# Fitting a nanobody to an acyl carrier protein

A lone arginine stands among the acidic and greasy side chains of this largely helical binding site. The target is an acyl carrier protein from Archaea, and the binder is a nanobody. All structures and binding outcomes here are computed, and it would take experiments to confirm them.

Target sequence: MSIEEEVIKIVAEQFKIEESQINRNTKFVDDLKAKSIQIIEMCATMEDQFDIEIDMEEARKNKTVGEAIDYIEKLLKEK

Starting nanobody: QVQLQESGGGLVQAGGSLRLSCAASGNIFGINFMGWYRQAPGKEREFVAAILRGGDTIYADSVKGRFTISRDNAKNTVYLQMNSLKPEDTAVYYCASGLLRYWGQGTQVTVSS

Predicted complex (target, then binder):
């Protein structure tokens, strides 16, 4: 499963929607109505799944699912 | 490994105040999140408040305006000032860090009418 597919699955589970409803242009706030706690919990799940450390101040700058995917890929390369 | 120790819980009358503390120790460099959750008997654990490395704060709607989270970086300690307490605030309060990787043992807060 690609990093993109794994991230989309985590987002889908957090917001209780189908993976097919999510693409790289999906916006957390505008499209998914994300609250801060949902972002925190999603990041915690990503930390566990990818064995990485996520800085919430940096993670919060990601407005779209595509930006979040790119951010996770960057952290994995730096790992 | 990070260890978290809560303190400051107790019994208080409705309308009163309490201040919880969460002291962090161990490998604390790189911690970018300190937060409070609470769990009442028979209910799911719920988010209360968090403070980020840069000082930004996040509150659950049910506590906004009544609770204030703050941090003393010199002591590696986070505080939760709880004012205007209500019986529905009764719960065990847990400190969390490393997002949700590290948890304290909990401190009981009981608010009587």
């Amino acid at each position: 499963m690609s990093i993109e597919e794994e991230v989309i699955k985590i987002v889908a589970e957090q917001f209780k929607i189908e993976e097919s409803q999510i693409n790289r242009n999906t916006k957390f706030v505008d499209d998914l109505k994300a609250k801060s706690i949902q972002i925190i919990e999603m990041c915690a799940t990503m930390e566990d799944q990818f064995d990485i450390e996520i800085d919430m101040e940096e993670a919060r700058k990601n407005k779209t699912v595509g930006e979040a995917i790119d951010y996770i890929e960057k952290l994995l390369k730096e790992k | 490994q990070v260890q978290l120790q809560e303190s400051g819980g107790g019994l208080v009358q409705a309308g009163g105040s309490l201040r919880l503390s969460c002291a962090a120790s161990g490998n604390i460099f790189g911690i970018n999140f300190m937060g409070w959750y609470r769990q009442a008997p028979g209910k799911e654990r719920e988010f209360v408040a968090a403070i980020l490395r840069g000082g930004d704060t996040i509150y659950a709607d049910s506590v906004k305006g009544r609770f204030t989270i703050s941090r003393d970086n010199a002591k590696n300690t986070v505080y939760l000032q709880m004012n205007s307490l209500k019986p529905e605030d009764t719960a065990v309060y847990y400190c969390a860090s490393g997002l949700l990787r590290y948890w304290g043992q909990g401190t009981q807060v009981t608010v009587s009418s």

Numbering runs sequentially along each chain, not by an antibody scheme. Mutations are always in the binder, whose binding loops are CDR1, CDR2 and CDR3. Each candidate is built on the running best, initially the starting nanobody.

## CDR1 and CDR2 around the target's Arg60

The first candidate combines Asn32Tyr and Asp56Glu. Asn32 rests against target Asp55 and hydrogen-bonds to the backbone of target Ile54 and Met56, while Asp56 forms a salt bridge with target Arg60. When both mutations are introduced, predicted binding is greatly weakened. No reliable pose emerges to show why.

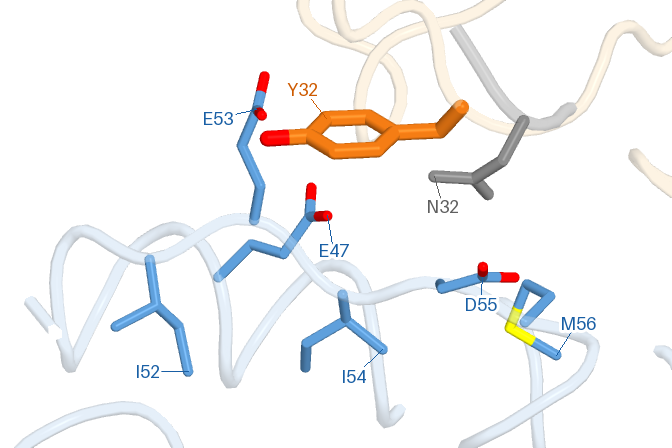
Asn32Tyr, with the old side chain gray, the new one orange and target residues, including Ile54, Asp55 and Met56, blue. Throughout, dashed lines are the polar contacts of just the one model drawn; only those that persist from model to model count as bonds in the text.

Next, Asn32Tyr is paired with Arg53Asn, replacing an arginine that bridges to target Asp55 and Glu57. Edited this way, the binder is expected to bind more strongly, and it becomes the running best. Tyr32 lies against target Ile40 and Met56 and hydrogen-bonds to Arg60, plausibly suiting a greasy patch with a polar rim. Binder Phe33 gains contact with target Ile37, and binder Tyr37 and Leu100 with target Glu41, although binder Leu52 loses its earlier packing. This comparison cannot divide the credit between the mutations.

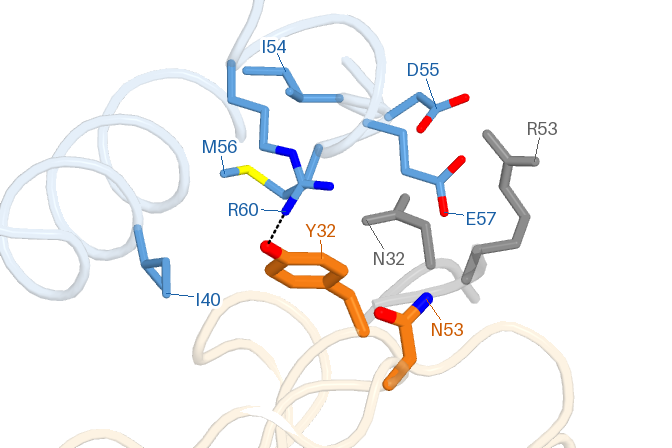
Asn32Tyr and Arg53Asn near target Ile40, Met56, Glu57 and Arg60.

Tyr32Asn removes that ring, while Leu100Gly removes a CDR3 side chain touching target Glu41 and Ala44. The predicted outcome is a steep decline. Asn32 turns to target Asp55, Gly100 finds no lasting partner, and the binder shifts, losing its salt bridge to target Glu47. Reduced nonpolar contact in both loops is a likely cause.

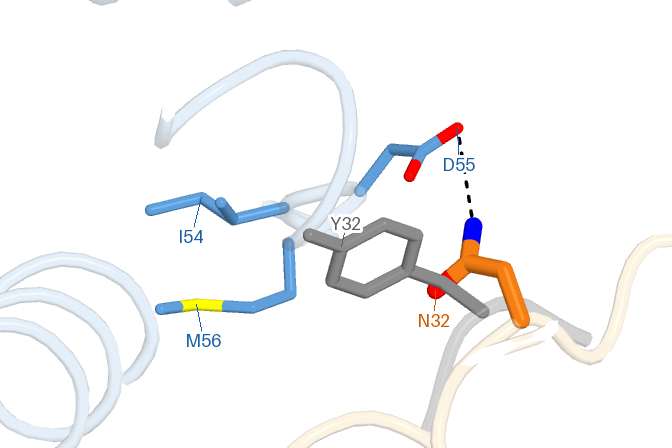
Tyr32Asn beside target Ile54, Asp55 and Met56.

Another candidate joins Tyr32Asn to Asn53Arg and Asp56Glu. In the running best, Asn53 only grazes target Glu57, and Asp56 has no stable contact. With these mutations, modelled binding is weakened. Glu56 bridges to target Arg60 and Asn32 hydrogen-bonds to target Asp55, but these links apparently cannot replace the tyrosine's packing.

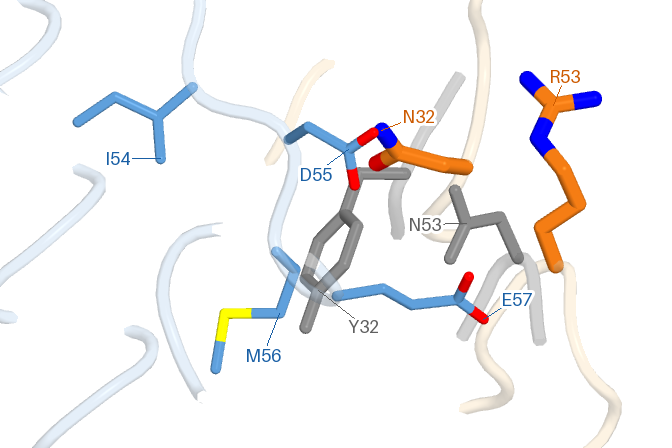
Tyr32Asn and Asn53Arg along target residues Ile54 to Glu57.

Leu52Glu puts a charge where leucine lightly touches target Ile40. So edited, the binder is predicted to bind less strongly. Glu52 does form a salt bridge with target Arg60, but stripping water from a carboxylate beside a greasy patch may cost more than the bridge returns.

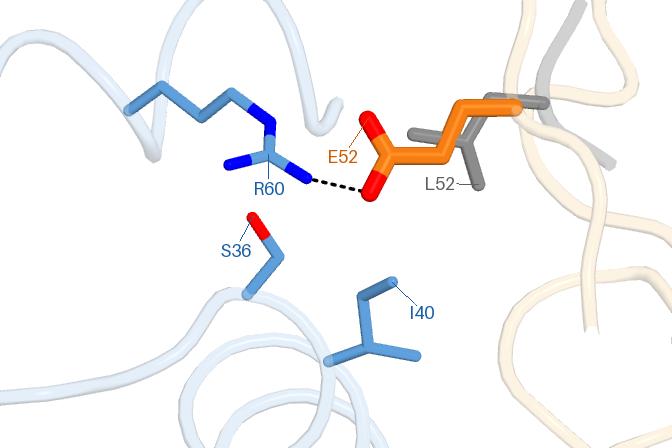
Leu52Glu with target Ser36, Ile40 and Arg60.

## The loops over the target's Ile37, Ile40 and Met56

Phe33Trp enlarges a ring resting on target Ile37 and Ile40, and Leu52Thr shortens the leucine near the latter. The computed result is a large drop in binding. Trp33 keeps only target Ile40, and Thr52 makes no consistent contact. A poorer fit over the isoleucines seems likely, despite extra packing by binder Leu99.

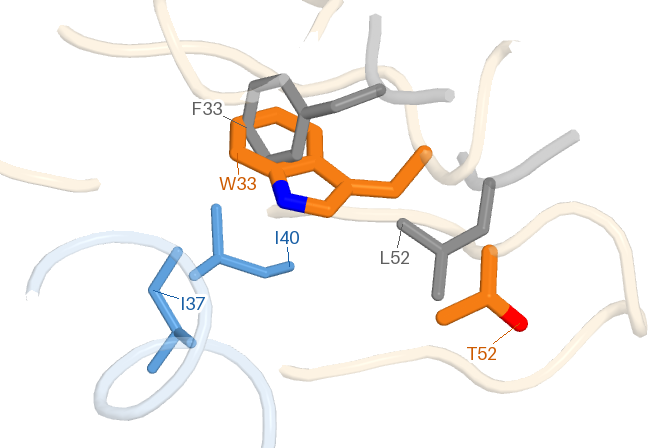
Phe33Trp and Leu52Thr beside target Ile37 and Ile40.

Tyr32Arg replaces the ring on target Ile40 and Met56, while Arg101Tyr replaces the salt-bridge partner of target Glu47. When both enter the running best, predicted binding is much weaker. The complex has no dependable pose, so contacts cannot explain the loss.

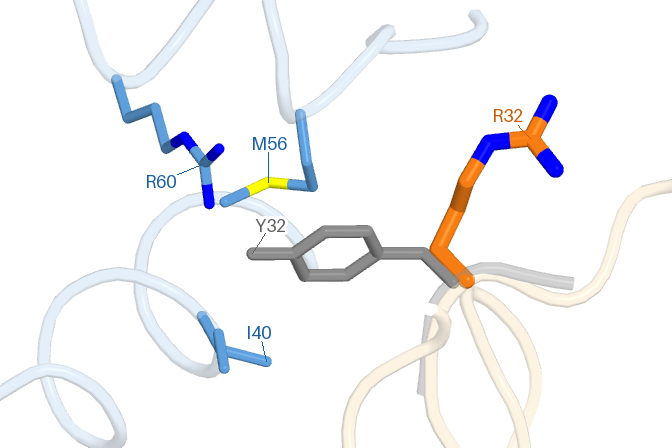
Tyr32Arg overlaid near target Ile40, Met56 and Arg60.

Tyr32Phe deletes the hydroxyl from the ring that reaches target Arg60. It comes with Asn53Gln and Ile58Tyr, at positions that respectively brush target Glu57 and target Ser36, Ile37 and Ile40. This binder is expected to bind far less strongly. Phe32 keeps the packing but loses the hydrogen bond, Gln53 has no steady partner, and Tyr58 hydrogen-bonds to target Ser36. The missing hydroxyl may matter, though the other mutations could share the blame.

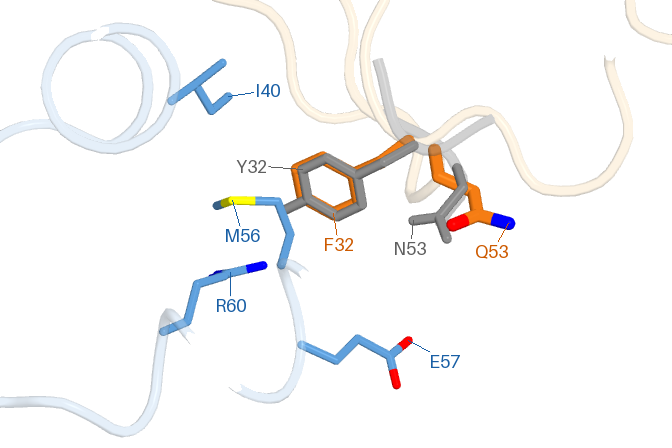
Tyr32Phe and Asn53Gln with target Ile40, Met56, Glu57 and Arg60.

Tyr32Asn now accompanies Leu52Ile and Leu100Val, which reshape the leucines by target Ile40 and by target Glu41 and Ala44, respectively. The modelled outcome is a sharp decline. The pose moves, taking Asn32 to target Asp55 and binder Ile52 to target Met56 and Arg60, while Val100 keeps only target Ala44. Isoleucine seems unable to stand in for the tyrosine, and lost contacts with target Glu41 may add to the cost.

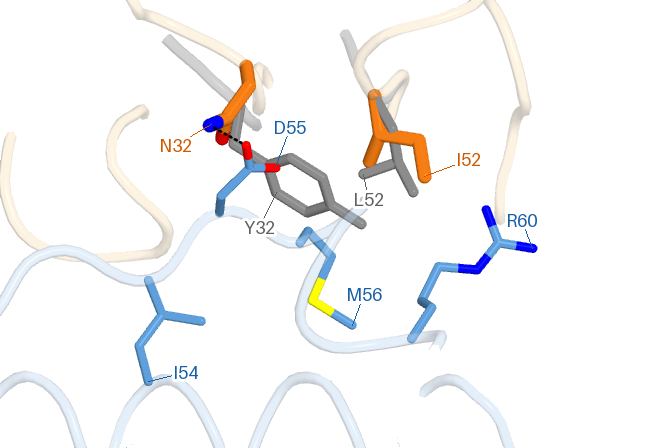
Tyr32Asn and Leu52Ile near target Asp55, Met56 and Arg60.

Leu52Arg, Leu99Ile and Arg101Leu arrive together. Leu52 skims target Ile40, Leu99 nestles against target Ala44, Glu47 and Met56, and Arg101 pairs with that same glutamate. Once they are introduced, computed binding is greatly weakened. With no trustworthy pose, the effects of moving a charge and changing side-chain shape remain unresolved.

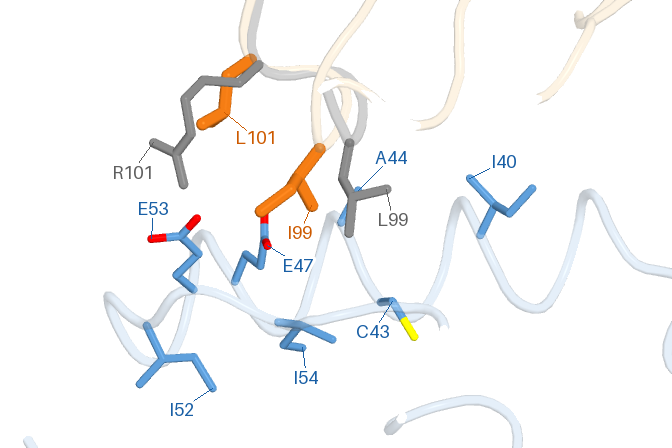
Leu99Ile and Arg101Leu overlaid near target Cys43, Ala44 and Glu47.

Tyr32Val shrinks the residue spanning target Ile40, Met56 and Arg60, and Ile58His alters a light contact around target Ser36. With this pair, the binder is predicted to bind much less strongly. Val32 scarcely reaches target Met56, and His58 only grazes target Ser36. Valine is greasy but probably too short to do the ring's job.

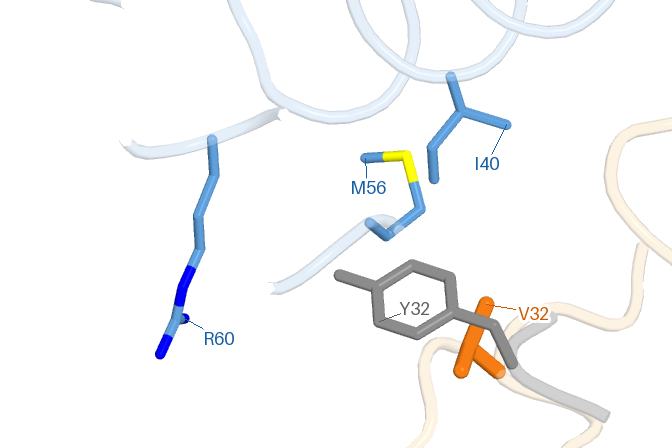
Tyr32Val with target Ile40, Met56 and Arg60.

Tyr32Leu and Phe33Leu replace the adjacent rings that together cover target Ile37, Ile40 and Met56. The outcome is a large fall in predicted binding. No convincing pose is found, but the result suggests that hydrophobicity alone is not enough here.

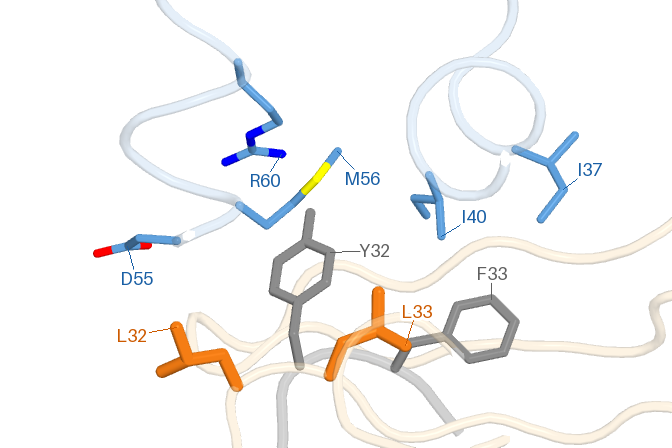
Tyr32Leu and Phe33Leu near target Ile37, Ile40 and Met56.

Phe33Tyr adds just a hydroxyl to the ring on target Ile37 and Ile40. When it is introduced, modelled binding is weakened. Tyr33 retains only target Ile40, and in the shifted pose binder Tyr32 loses its packing. As with tryptophan, the larger ring may fit poorly in a space that suits phenylalanine.

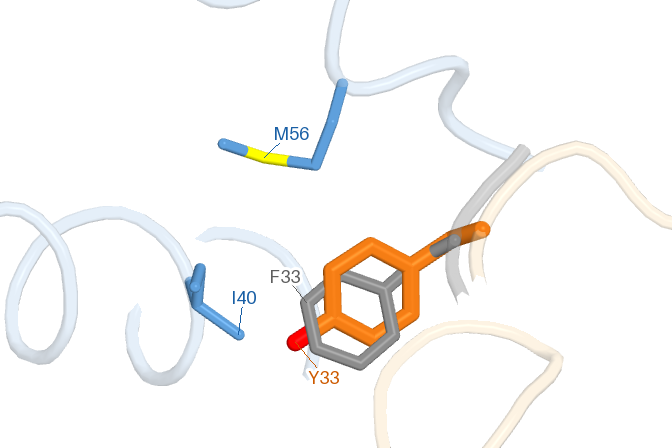
Phe33Tyr beside target Ile40 and Met56.

Asn53Arg lengthens the side chain skimming target Glu57, and Leu100Phe enlarges the one on target Glu41 and Ala44. So changed, the binder is expected to bind far less strongly. Its placement is too uncertain to reveal a cause.

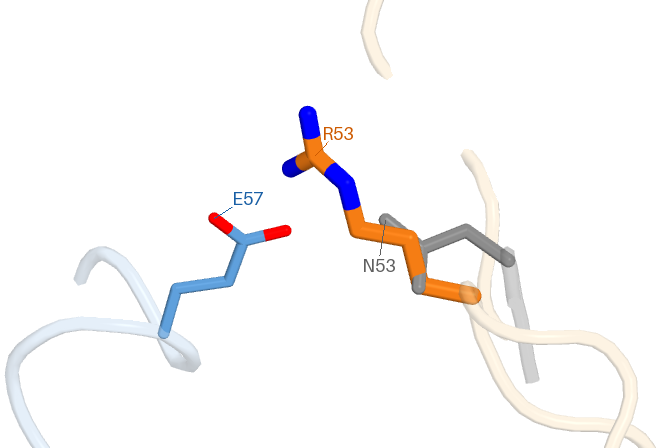
Asn53Arg overlaid near target Glu57.

Phe33Ser, Asn53Ile and Arg101Lys change residues that meet the target's isoleucine pair, Glu57 and Glu47, respectively. The computed outcome is a severe decline, with no settled pose. Losing the phenylalanine's nonpolar surface is a plausible cause, but this candidate does not isolate it.

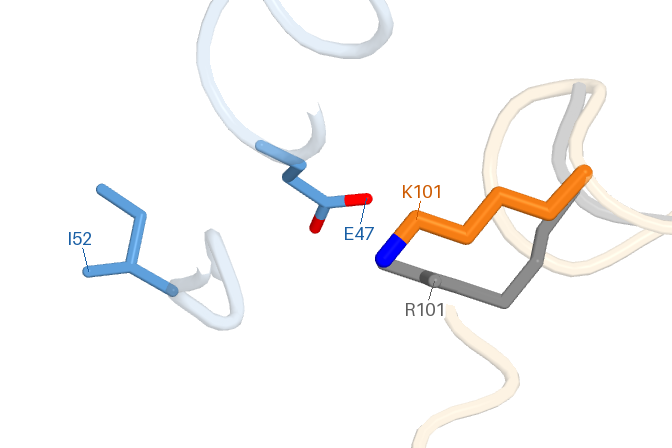
Arg101Lys with target Glu47 and Ile52.

Tyr32Thr changes only the residue touching target Ile40, Met56 and Arg60. With it in the running best, predicted binding is greatly weakened. Thr32 lies against target Asp55 instead, and binder Leu52 picks up target Met56 and Arg60. This single mutation shows that the tyrosine matters, probably because it supplies packing and a hydrogen bond at once.

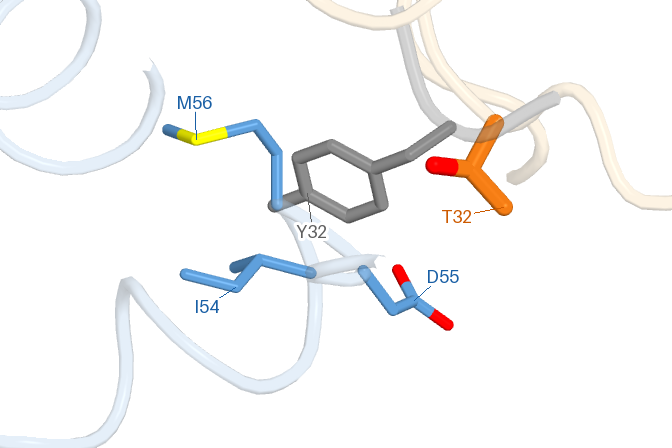
Tyr32Thr beside target Ile54, Asp55 and Met56.

## The CDR2 rim and the CDR3 flank

Gly55Asp adds an acidic side chain at a CDR2 position with no regular target contact. Edited this way, the binder is predicted to bind more strongly, and the mutation joins the running best. Binder Asp55 makes no lasting contact either, so the interface offers no direct explanation. An effect on loop shape is one possibility.

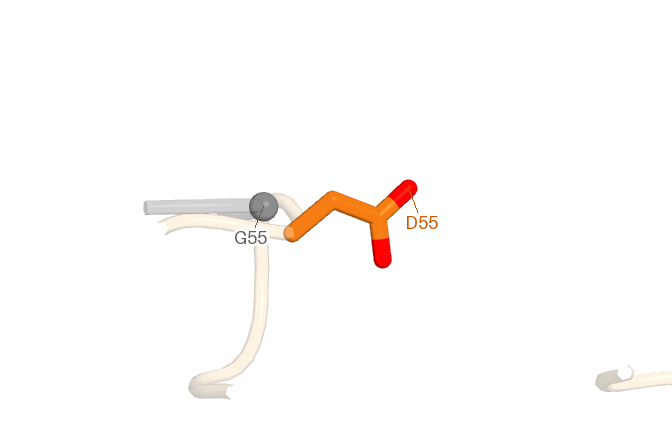
Gly55Asp, with no target residue close enough to be drawn.

Asp56Glu and Thr57Leu alter residues without steady partners, while Arg101Lys changes the one bridging to target Glu47. The predicted outcome is an improvement, and all three carry forward. Glu56 forms a salt bridge with target Arg60, and binder Ile58 settles against target Ile37. Neither Leu57 nor Lys101 holds a contact. Glutamate's extra reach may help, but it is never tested alone and also appears in earlier losing combinations.

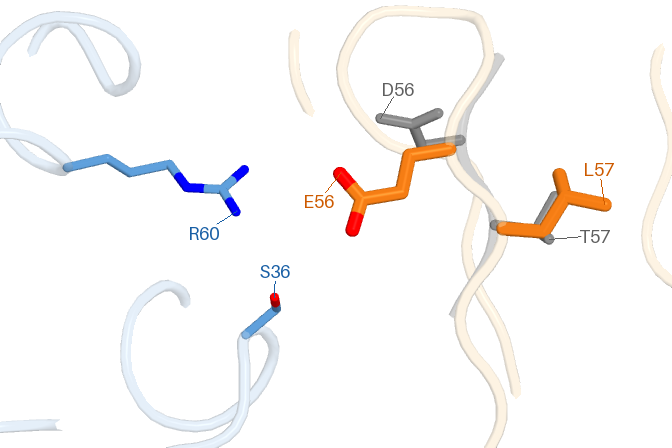
Asp56Glu and Thr57Leu near target Ser36 and Arg60.

Leu52Ile reshapes a leucine now resting on target Ile40, and Leu100Phe replaces the one on target Glu41 and Ala44. When both are introduced, computed binding is much weaker. The new side chains keep those contacts, and Phe100 adds target Ile40, but binder Tyr37 stops packing against target Glu41. Crowding is possible, though the contacts hardly explain so large a loss.

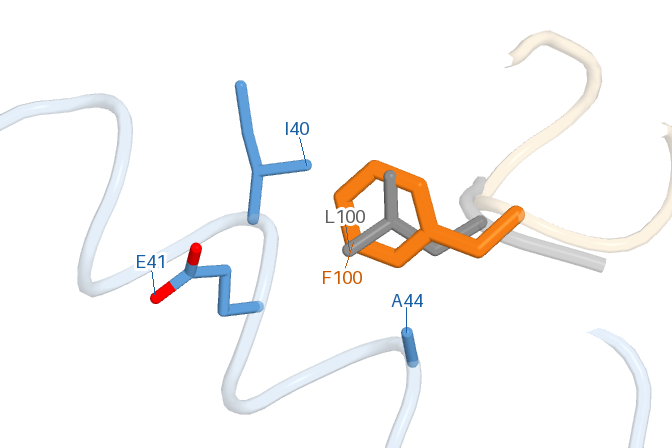
Leu100Phe with target Ile40, Glu41 and Ala44.

## The whole interface

The overall best carries Asn32Tyr, Arg53Asn, Gly55Asp, Asp56Glu, Thr57Leu and Arg101Lys, and its predicted binding is far better than that of the starting nanobody.

Final nanobody: QVQLQESGGGLVQAGGSLRLSCAASGNIFGIYFMGWYRQAPGKEREFVAAILNGDELIYADSVKGRFTISRDNAKNTVYLQMNSLKPEDTAVYYCASGLLKYWGQGTQVTVSS

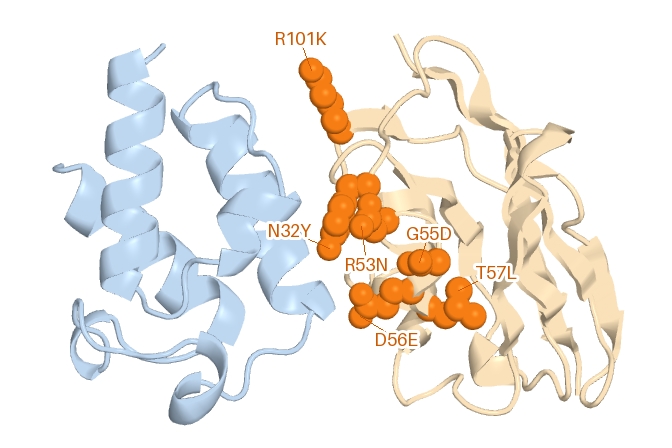
The final complex, with the target pale blue, the binder pale orange and side chains that differ from the start as orange spheres.

In this confidently modelled complex, the binder covers a greasy patch and makes polar links around it. The predictions most clearly favor tyrosine at binder position 32, to span target Ile40 and Met56 and hydrogen-bond to Arg60, and phenylalanine at 33, also against target Ile40.

They favor keeping the nearby leucines too: binder Leu52 on target Ile40, Leu99 on target Glu47 and Met56, and Leu100 on target Glu41 and Ala44. The evidence for the CDR3 pair comes only from combined mutations. Binder Phe47 and Ile58 complete the nonpolar cover at target Ile37.

At the rim, the favored design pairs binder Glu56 with target Arg60 and binder Asn53 with target Glu57, while aspartate at binder position 55 helps without a steady contact. In the framework, which is never varied, binder Tyr37 hydrogen-bonds to target Glu41 and binder Asp61 bridges to target Lys35. A salt bridge to target Glu47 appears dispensable.

The predictions argue against small side chains at binder position 32, larger rings at 33 and a charge at 52, and every candidate that shrinks or enlarges Leu100 fares poorly. They favor adding polar links only where the packing over the target's Ile40 and Met56 stays intact.